The nanobody covered a surface of a lipocalin-like domain-containing protein from Cytophagales that was formed by several β-strands, neighbouring loops and a short helical segment. This surface mixed aromatic and aliphatic side chains with polar and charged ones.

Target sequence: MLQAKTWVVSGRSVTNGQGHVADLYTGWPACYQDDFFLFHPGGHLVFDNGAAKCSPSEHQSTTGSWALNPDGTALQIKFTSLTSNTVPQQIRGRVEELTPAKLVFVHTDTVNGQVFAIRYTYQGQ

Starting nanobody (VHH) sequence: QVQLVESGGGLVQAGGSLRLSCAVSGRSLAHYNVGWFRQAPGKEREFVATIIGPGGFILYADSVKGRFTISRDTAKNMVFLQMNSLKIEDTALYYCAVNASRFNPLPTRAEDLDYWGQGTQVTVSS

The predicted pose of the binder on its target:
Amino acid sequence: MLQAKTWVVSGRSVTNGQGHVADLYTGWPACYQDDFFLFHPGGHLVFDNGAAKCSPSEHQSTTGSWALNPDGTALQIKFTSLTSNTVPQQIRGRVEELTPAKLVFVHTDTVNGQVFAIRYTYQGQ
Amino acid sequence: QVQLVESGGGLVQAGGSLRLSCAVSGRSLAHYNVGWFRQAPGKEREFVATIIGPGGFILYADSVKGRFTISRDTAKNMVFLQMNSLKIEDTALYYCAVNASRFNPLPTRAEDLDYWGQGTQVTVSS
Repeated sequence: MLQAKTWVVSGRSVTNGQGHVADLYTGWPACYQDDFFLFHPGGHLVFDNGAAKCSPSEHQSTTGSWALNPDGTALQIKFTSLTSNTVPQQIRGRVEELTPAKLVFVHTDTVNGQVFAIRYTYQGQ
Repeated sequence: QVQLVESGGGLVQAGGSLRLSCAVSGRSLAHYNVGWFRQAPGKEREFVATIIGPGGFILYADSVKGRFTISRDTAKNMVFLQMNSLKIEDTALYYCAVNASRFNPLPTRAEDLDYWGQGTQVTVSS
């Protein structure tokens, strides 16, 4: 299901331990809103800038790896940033939704002993 | 091509206040998560405060919470840190830093930041 589609970012939010939600996606520059992933066989990942770069100096794409556990409940992705090939980006998340049209996964991070849930939403195309 | 310039540091007595400013040039703050980090002598850079996303989600380090306030003025392309009730332990070189990460939304480690200012020294005396 992941491997047959282009996954374009369509949402991002963070929730703290008290249930307060912040939208991190609405109001992003348009050049951020066309970023996408390709999940290739063998765990090969492409992260791509899409049709619009935010700056000519950004890479069009970078590469990395992905893994999904056998029951499809845990996703790990790793790649380098579009602004620098050397800055690693890595997320492990619980898969909340995976359909032909939508991927939602949730990463938990702890800052100062407080737990934050970061929700990543992508649309399949 | 993006440049960050901090100002407003100096010498202050414990219990005093300072306001740090960070002027960002070359690109709009709309493209960045932005924060303040600090480095005391002999220590690694540590997270102080960050503003994330266009909605302005704010995080503080526990050591400054309730005493420091981060803010930004996107129209002027500036970031601020209001530092109240300063302690000797707040003595450090303070850095403004940004990332353009569209993937890691909680940049609270130095390794998460793409661009750094030169820093402004804050010294708190007893």

All structures and binding outcomes were computed, and none was tested experimentally. Residues were numbered sequentially along each chain, not by an antibody scheme. In each round, a binder mutation was made in the parent sequence, the best design at that point, and compared with it.

Round 1 changed F to M at position 103 in CDR3. The phenylalanine had rested against target F37, I77, F79, Q89, I91 and Y120, with a backbone hydrogen bond to Y120. With this mutation, the binder was expected to bind about as tightly, and the parent sequence was kept. Methionine retained the hydrogen bond and much of the packing, losing target I77 and Q89 but reaching F47. A flexible hydrophobic side chain could apparently stand in for the ring.

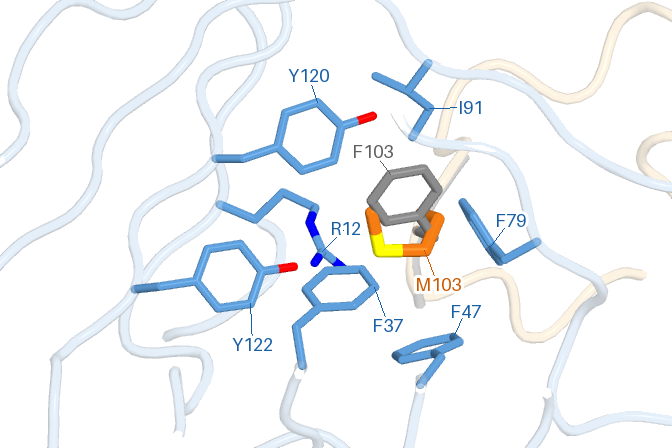
F to M at position 103, with the old side chain in gray, the new one in orange, and target residues including F37, F47, F79 and Y120 in blue. The close-ups each come from a single predicted structure, whose polar contacts are dashed; the description keeps to bonds found in a majority of the models.

Round 2 changed L to V at position 59 in CDR2, where leucine had contacted target F116. The variant behaved as a compromised binder in the prediction and was set aside. Valine still met F116 and added target V111, while binder P105 reached target V14. The added contacts did not explain the decline, although the shorter, β-branched side chain may have fitted less well against the ring.

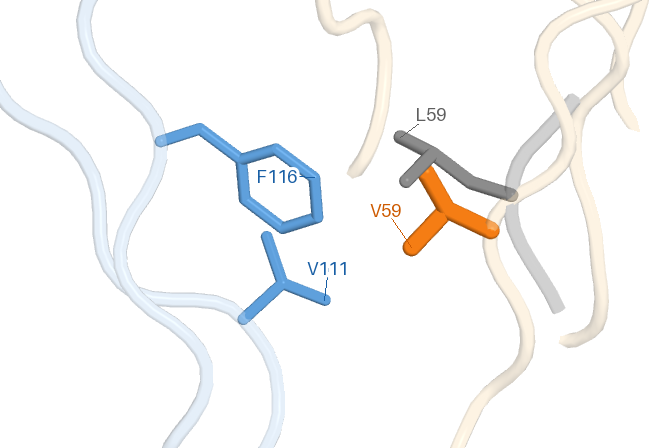
L to V at position 59, with target V111 and F116.

Round 3 changed R to L at position 27 in CDR1, where arginine had formed a salt bridge with target E58. The mutation lowered predicted affinity and was not retained. Leucine found no lasting partner, although binder P105 again met target V14. This polar target loop probably suited a long side chain able to donate hydrogen bonds.

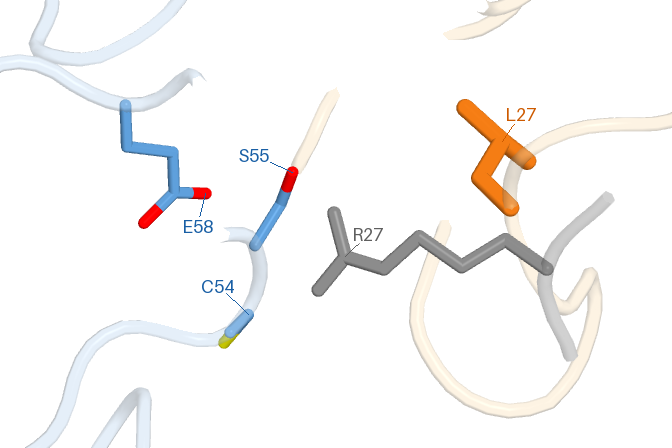
R to L at position 27, with target C54, S55 and E58.

Round 4 changed F to L at position 57 in CDR2, whose ring had lain against target V14, A22 and F116. The mutation was predicted to make the nanobody bind worse and was dropped. Leucine kept only V14, which binder P105 now also touched. The smaller side chain seemed unable to span this hydrophobic patch.

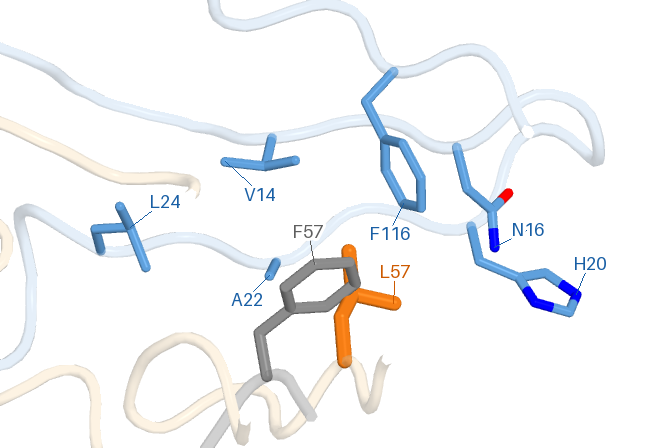
F to L at position 57, with target residues including V14, A22 and F116.

Round 5 changed N to L at position 104 in CDR3, where asparagine had only grazed target Q89 and Y120. With leucine, the binder was expected to bind about as tightly, so the parent sequence stood. The new side chain settled against Q89, but a nonpolar contact with this polar residue apparently added little.

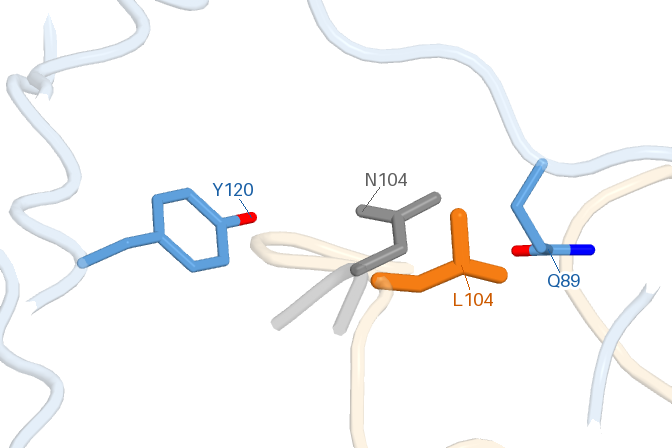
N to L at position 104, with target Q89 and Y120.

Round 6 changed P to S at position 105 in CDR3, where proline had leaned on target I118. The variant behaved as an improved binder in the prediction and became the parent sequence. Serine made only glancing contact with target Y120, so direct contacts did not explain the gain. Removing proline's backbone constraint may have let the loop settle more favorably.

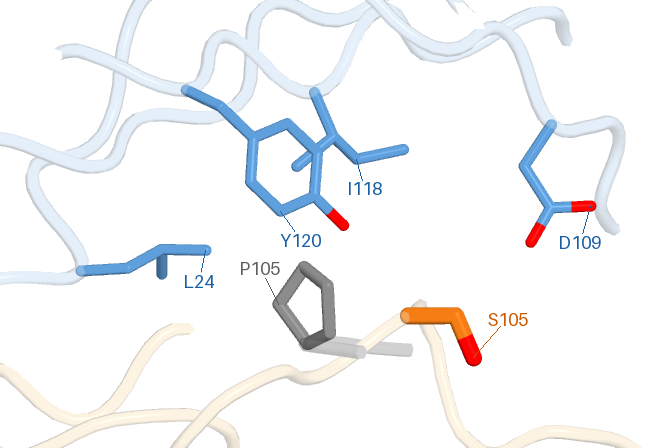
P to S at position 105, with target L24, D109, I118 and Y120.

Round 7 changed N to G at position 104, which had no persistent target contact in the new parent sequence. The mutation left predicted affinity essentially unchanged and was not adopted. Glycine formed a backbone hydrogen bond with target Y120, and binder R27, N33 and F103 gained contacts with target S55, W28 and F105, respectively. Meanwhile, binder H31 left target C54, and binder R102 lost its hydrogen bond to the backbone of target C31. Together with round 5, this suggested that the side chain at position 104 mattered little.

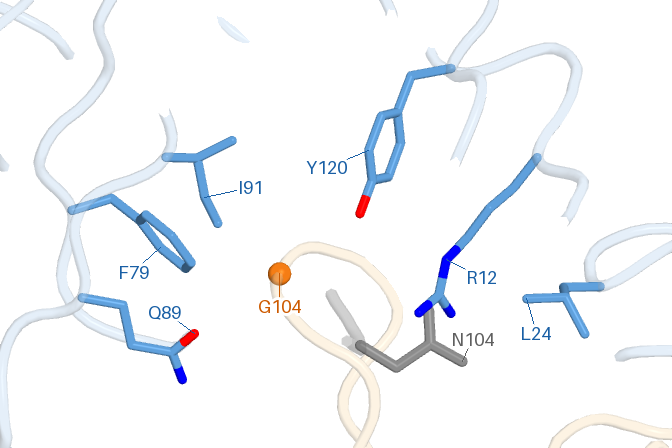
N to G at position 104, with target residues including Q89 and Y120.

Round 8 changed P to Y at position 54 in CDR2, where proline had sat against target G27 and W28. The mutation made the nanobody bind worse in the model and was discarded. Tyrosine kept those contacts and reached target P29, but the binder shifted on the target. Binder H31 lost target P29 and exchanged its backbone hydrogen bond to Y32 for another hydrogen bond to that residue, while binder F47 and F103 reached target V111 and Q89, respectively. The bulky ring may have pushed the nanobody into a less favorable position.

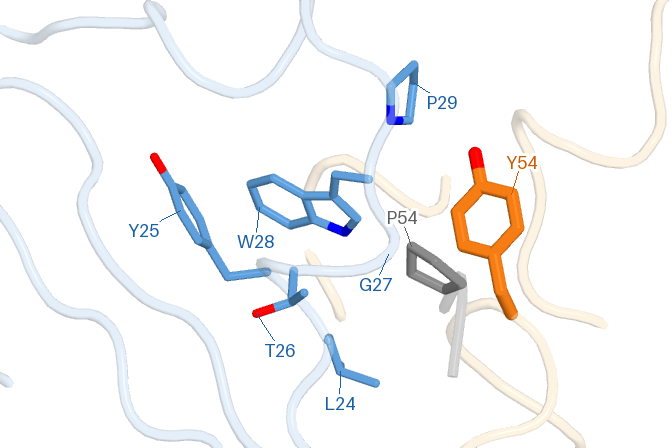
P to Y at position 54, with target residues L24 through P29.

Round 9 changed L to F at position 59, where leucine had rested on target F116. With phenylalanine, the binder was expected to bind far less tightly, and leucine was kept. The F116 contact remained and binder R102 gained packing against target D35, but binder framework residue D62 lost target N112. Since valine had also fared worse, the site probably favored the particular size and shape of leucine over hydrophobicity alone.

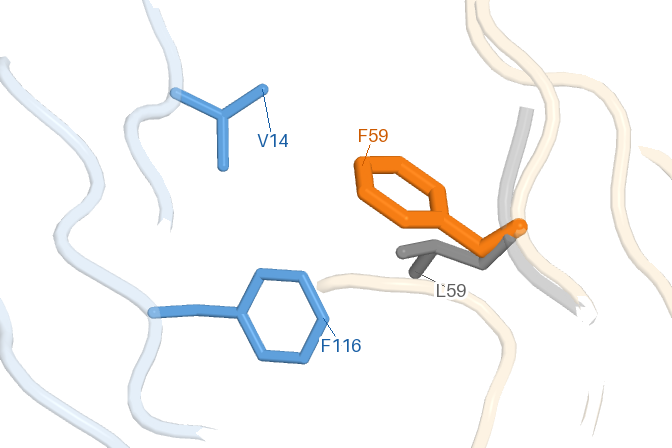
L to F at position 59, with target V14 and F116.

Round 10 changed A to Y at position 30 in CDR1, where alanine had lightly brushed target P29. The variant was modelled as a severely compromised binder and was set aside. Tyrosine made no sustained target contact, and binder H31 lost target C54, although binder F47 reached target V111. The large ring may have disturbed CDR1 while contributing nothing itself.

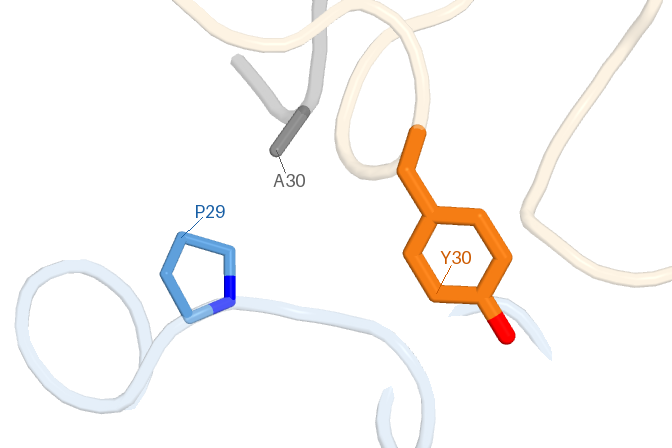
A to Y at position 30, with target P29.

Round 11 changed S to E at position 101 in CDR3, where serine had been in marginal contact with target W28 and Y32. The mutation sharply lowered predicted affinity and was not retained. Glutamate hydrogen-bonded to target S81 and contacted Q89, while the salt bridge from binder R27 to target E58 disappeared. Accommodating a longer, charged side chain without a positive partner probably cost more than these contacts returned.

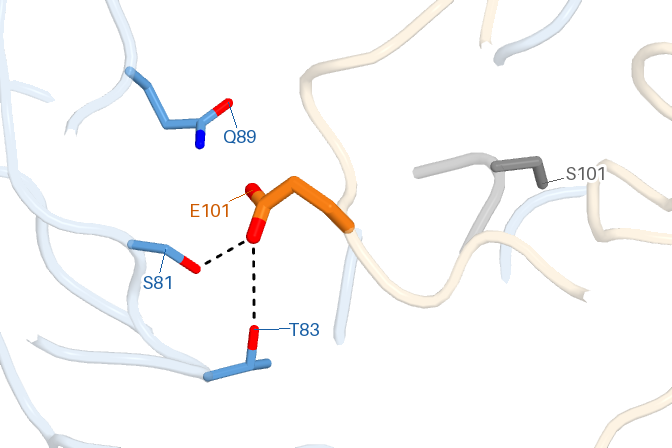
S to E at position 101, with the old binder superimposed on the new pose and target S81, T83 and Q89 shown.

Round 12 changed G to A at position 53 in CDR2, where glycine had just skimmed target L24. The mutation was predicted to make the nanobody bind far worse and was dropped. Alanine only brushed target L24 and W28. Binder H31, P54 and F57 gained interactions with target Y32, L24 and N16, respectively, but binder Y60 lost its backbone hydrogen bond to target N112. The loop may have needed a conformation or close approach that glycine allowed and a methyl group hindered.

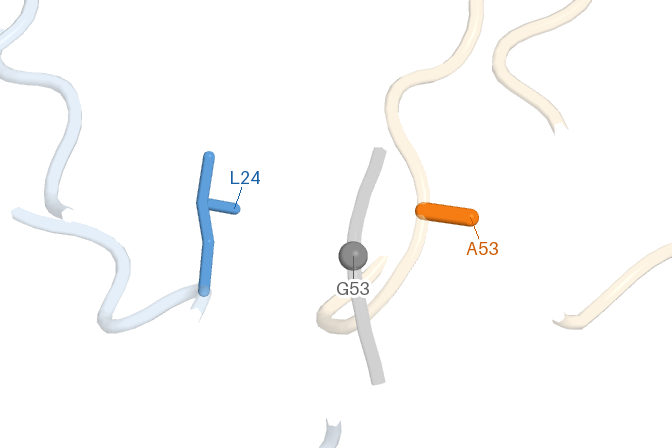
G to A at position 53, with target L24.

Round 13 again changed F to L at position 57, now in the parent sequence carrying S105, where the ring had touched target V14, A22 and L24. With leucine, the binder was expected to bind far less tightly, and phenylalanine stayed. Leucine contacted target V14 and F116 but not A22 or L24, while binder H31 and P54 lost target C54 and W28, respectively. The decline in both backgrounds suggested that this patch needed the breadth of the ring.

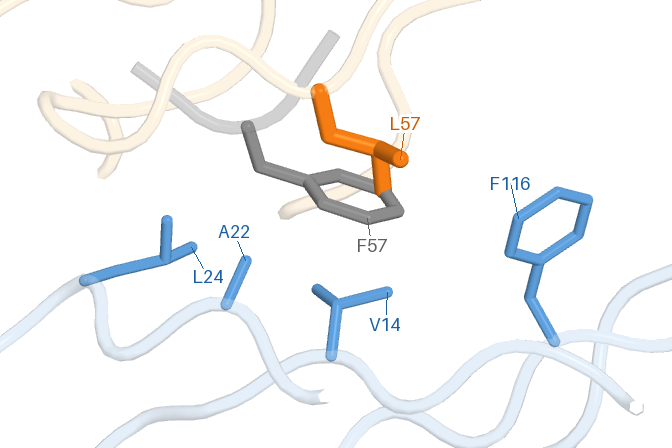
F to L at position 57, with target V14, A22, L24 and F116.

Round 14 changed H to L at position 31 in CDR1. Histidine had nestled among target P29, Y32 and C54, with a backbone hydrogen bond to Y32. The variant was modelled as an improved binder and became the parent sequence. Leucine preserved all of these interactions, and binder F103 gained target Q89. A nonpolar side chain probably suited these largely hydrophobic neighbours better than the polar imidazole. The salt bridge from binder R27 to target E58 was lost, suggesting that this particular pairing was dispensable.

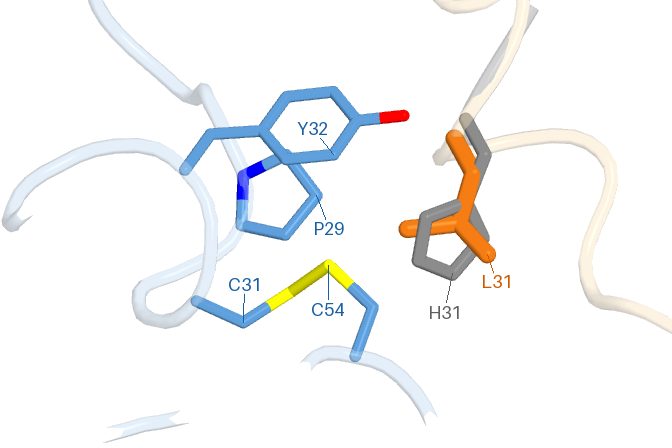
H to L at position 31, with target P29, C31, Y32 and C54.

Round 15 changed R to K at position 102 in CDR3. Arginine had formed salt bridges with target D35 and E58, hydrogen bonds to N49 and the C31 backbone, and a backbone hydrogen bond to R12, while lying against Y32. The mutation greatly lowered computed affinity and was discarded. Lysine kept target R12, Y32, D35 and N49 but lost C31 and E58. Contacts of neighbouring CDR3 residues were rearranged, and binder D62 lost its hydrogen bond to target N112. Positive charge alone seemed insufficient, probably because the broad guanidinium group could engage more partners at once.

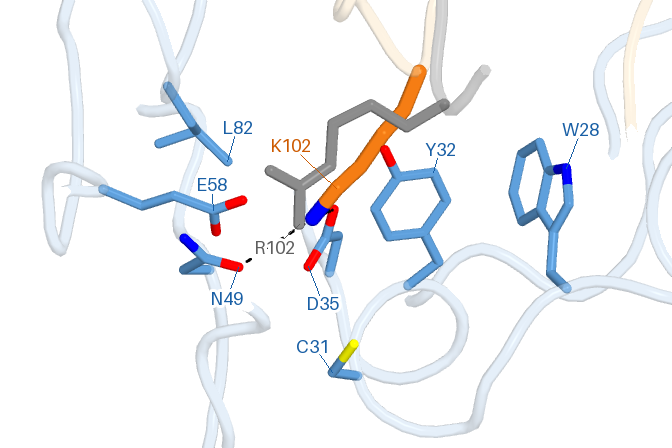
R to K at position 102, with target residues including C31, Y32, D35, N49 and E58.

Round 16 changed Y to R at position 115 in CDR3, where tyrosine had touched target N85. The mutated nanobody was predicted to bind about as well as before, so the parent sequence stood. Arginine had no stable target contact, which implied that the contact with N85 had contributed little.

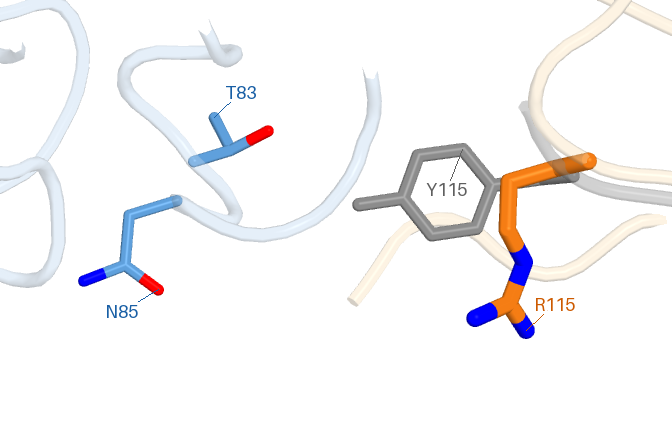
Y to R at position 115, with target T83 and N85.

Round 17 changed T to N at position 108 in CDR3, where threonine had abutted target V111. With asparagine, the binder was expected to bind far less tightly, and threonine was kept. Asparagine still met V111 and binder P54 gained target L24, but the hydrogen bond from binder D62 to target N112 was lost. The methyl-bearing threonine may have matched valine better than an amide did, although the contacts only partly accounted for so large a decline.

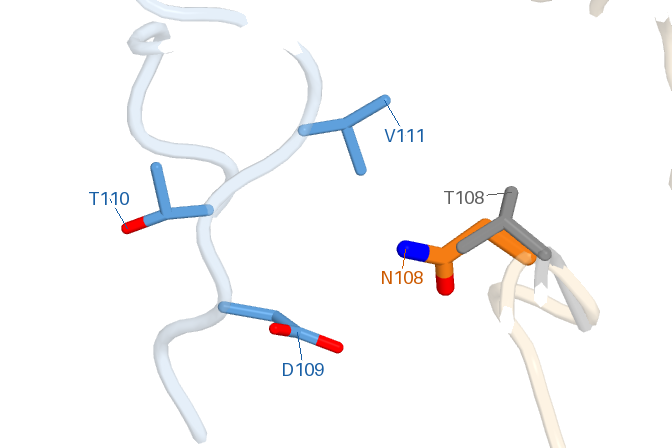
T to N at position 108, with target D109, T110 and V111.

The best design overall arose in round 14 and combined P to S at position 105 with H to L at position 31. It was predicted to bind far better than the starting nanobody, and its interface was modelled with confidence.

Final sequence: QVQLVESGGGLVQAGGSLRLSCAVSGRSLALYNVGWFRQAPGKEREFVATIIGPGGFILYADSVKGRFTISRDTAKNMVFLQMNSLKIEDTALYYCAVNASRFNSLPTRAEDLDYWGQGTQVTVSS

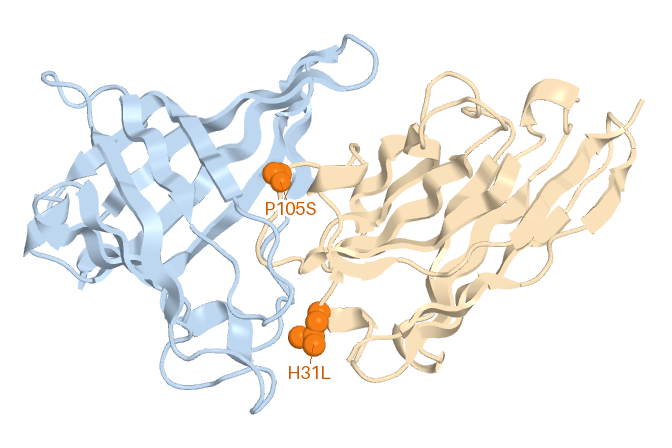
The final complex, with the target in pale blue, the binder in pale orange and the side chains that differ from the start as orange spheres.

Taken together, the predictions favored a CDR3 with arginine at position 102, engaging target D35, E58 and their polar neighbours, and a large hydrophobic residue at position 103 near target F79, where phenylalanine and methionine served similarly. Serine was preferred to proline at position 105, and threonine to asparagine at position 108, against target V111. In CDR2, the predictions favored phenylalanine at position 57 across target V14, A22, L24 and F116, and leucine at position 59 against F116. In CDR1, they favored leucine at position 31 among target P29, Y32 and C54, and arginine at position 27, which finally hydrogen-bonded to target S55.

Binder framework residues Y60 and D62 were never mutated, but several poorer variants lost one of their contacts with target N112, so these appeared worth preserving. Binder positions 104 and 115 tolerated the substitutions tried. The predictions disfavored added bulk at positions 30, 53 and 54, glutamate at position 101, leucine at position 27, and seemingly conservative replacements at positions 57, 59, 102 and 108, even when these produced new contacts.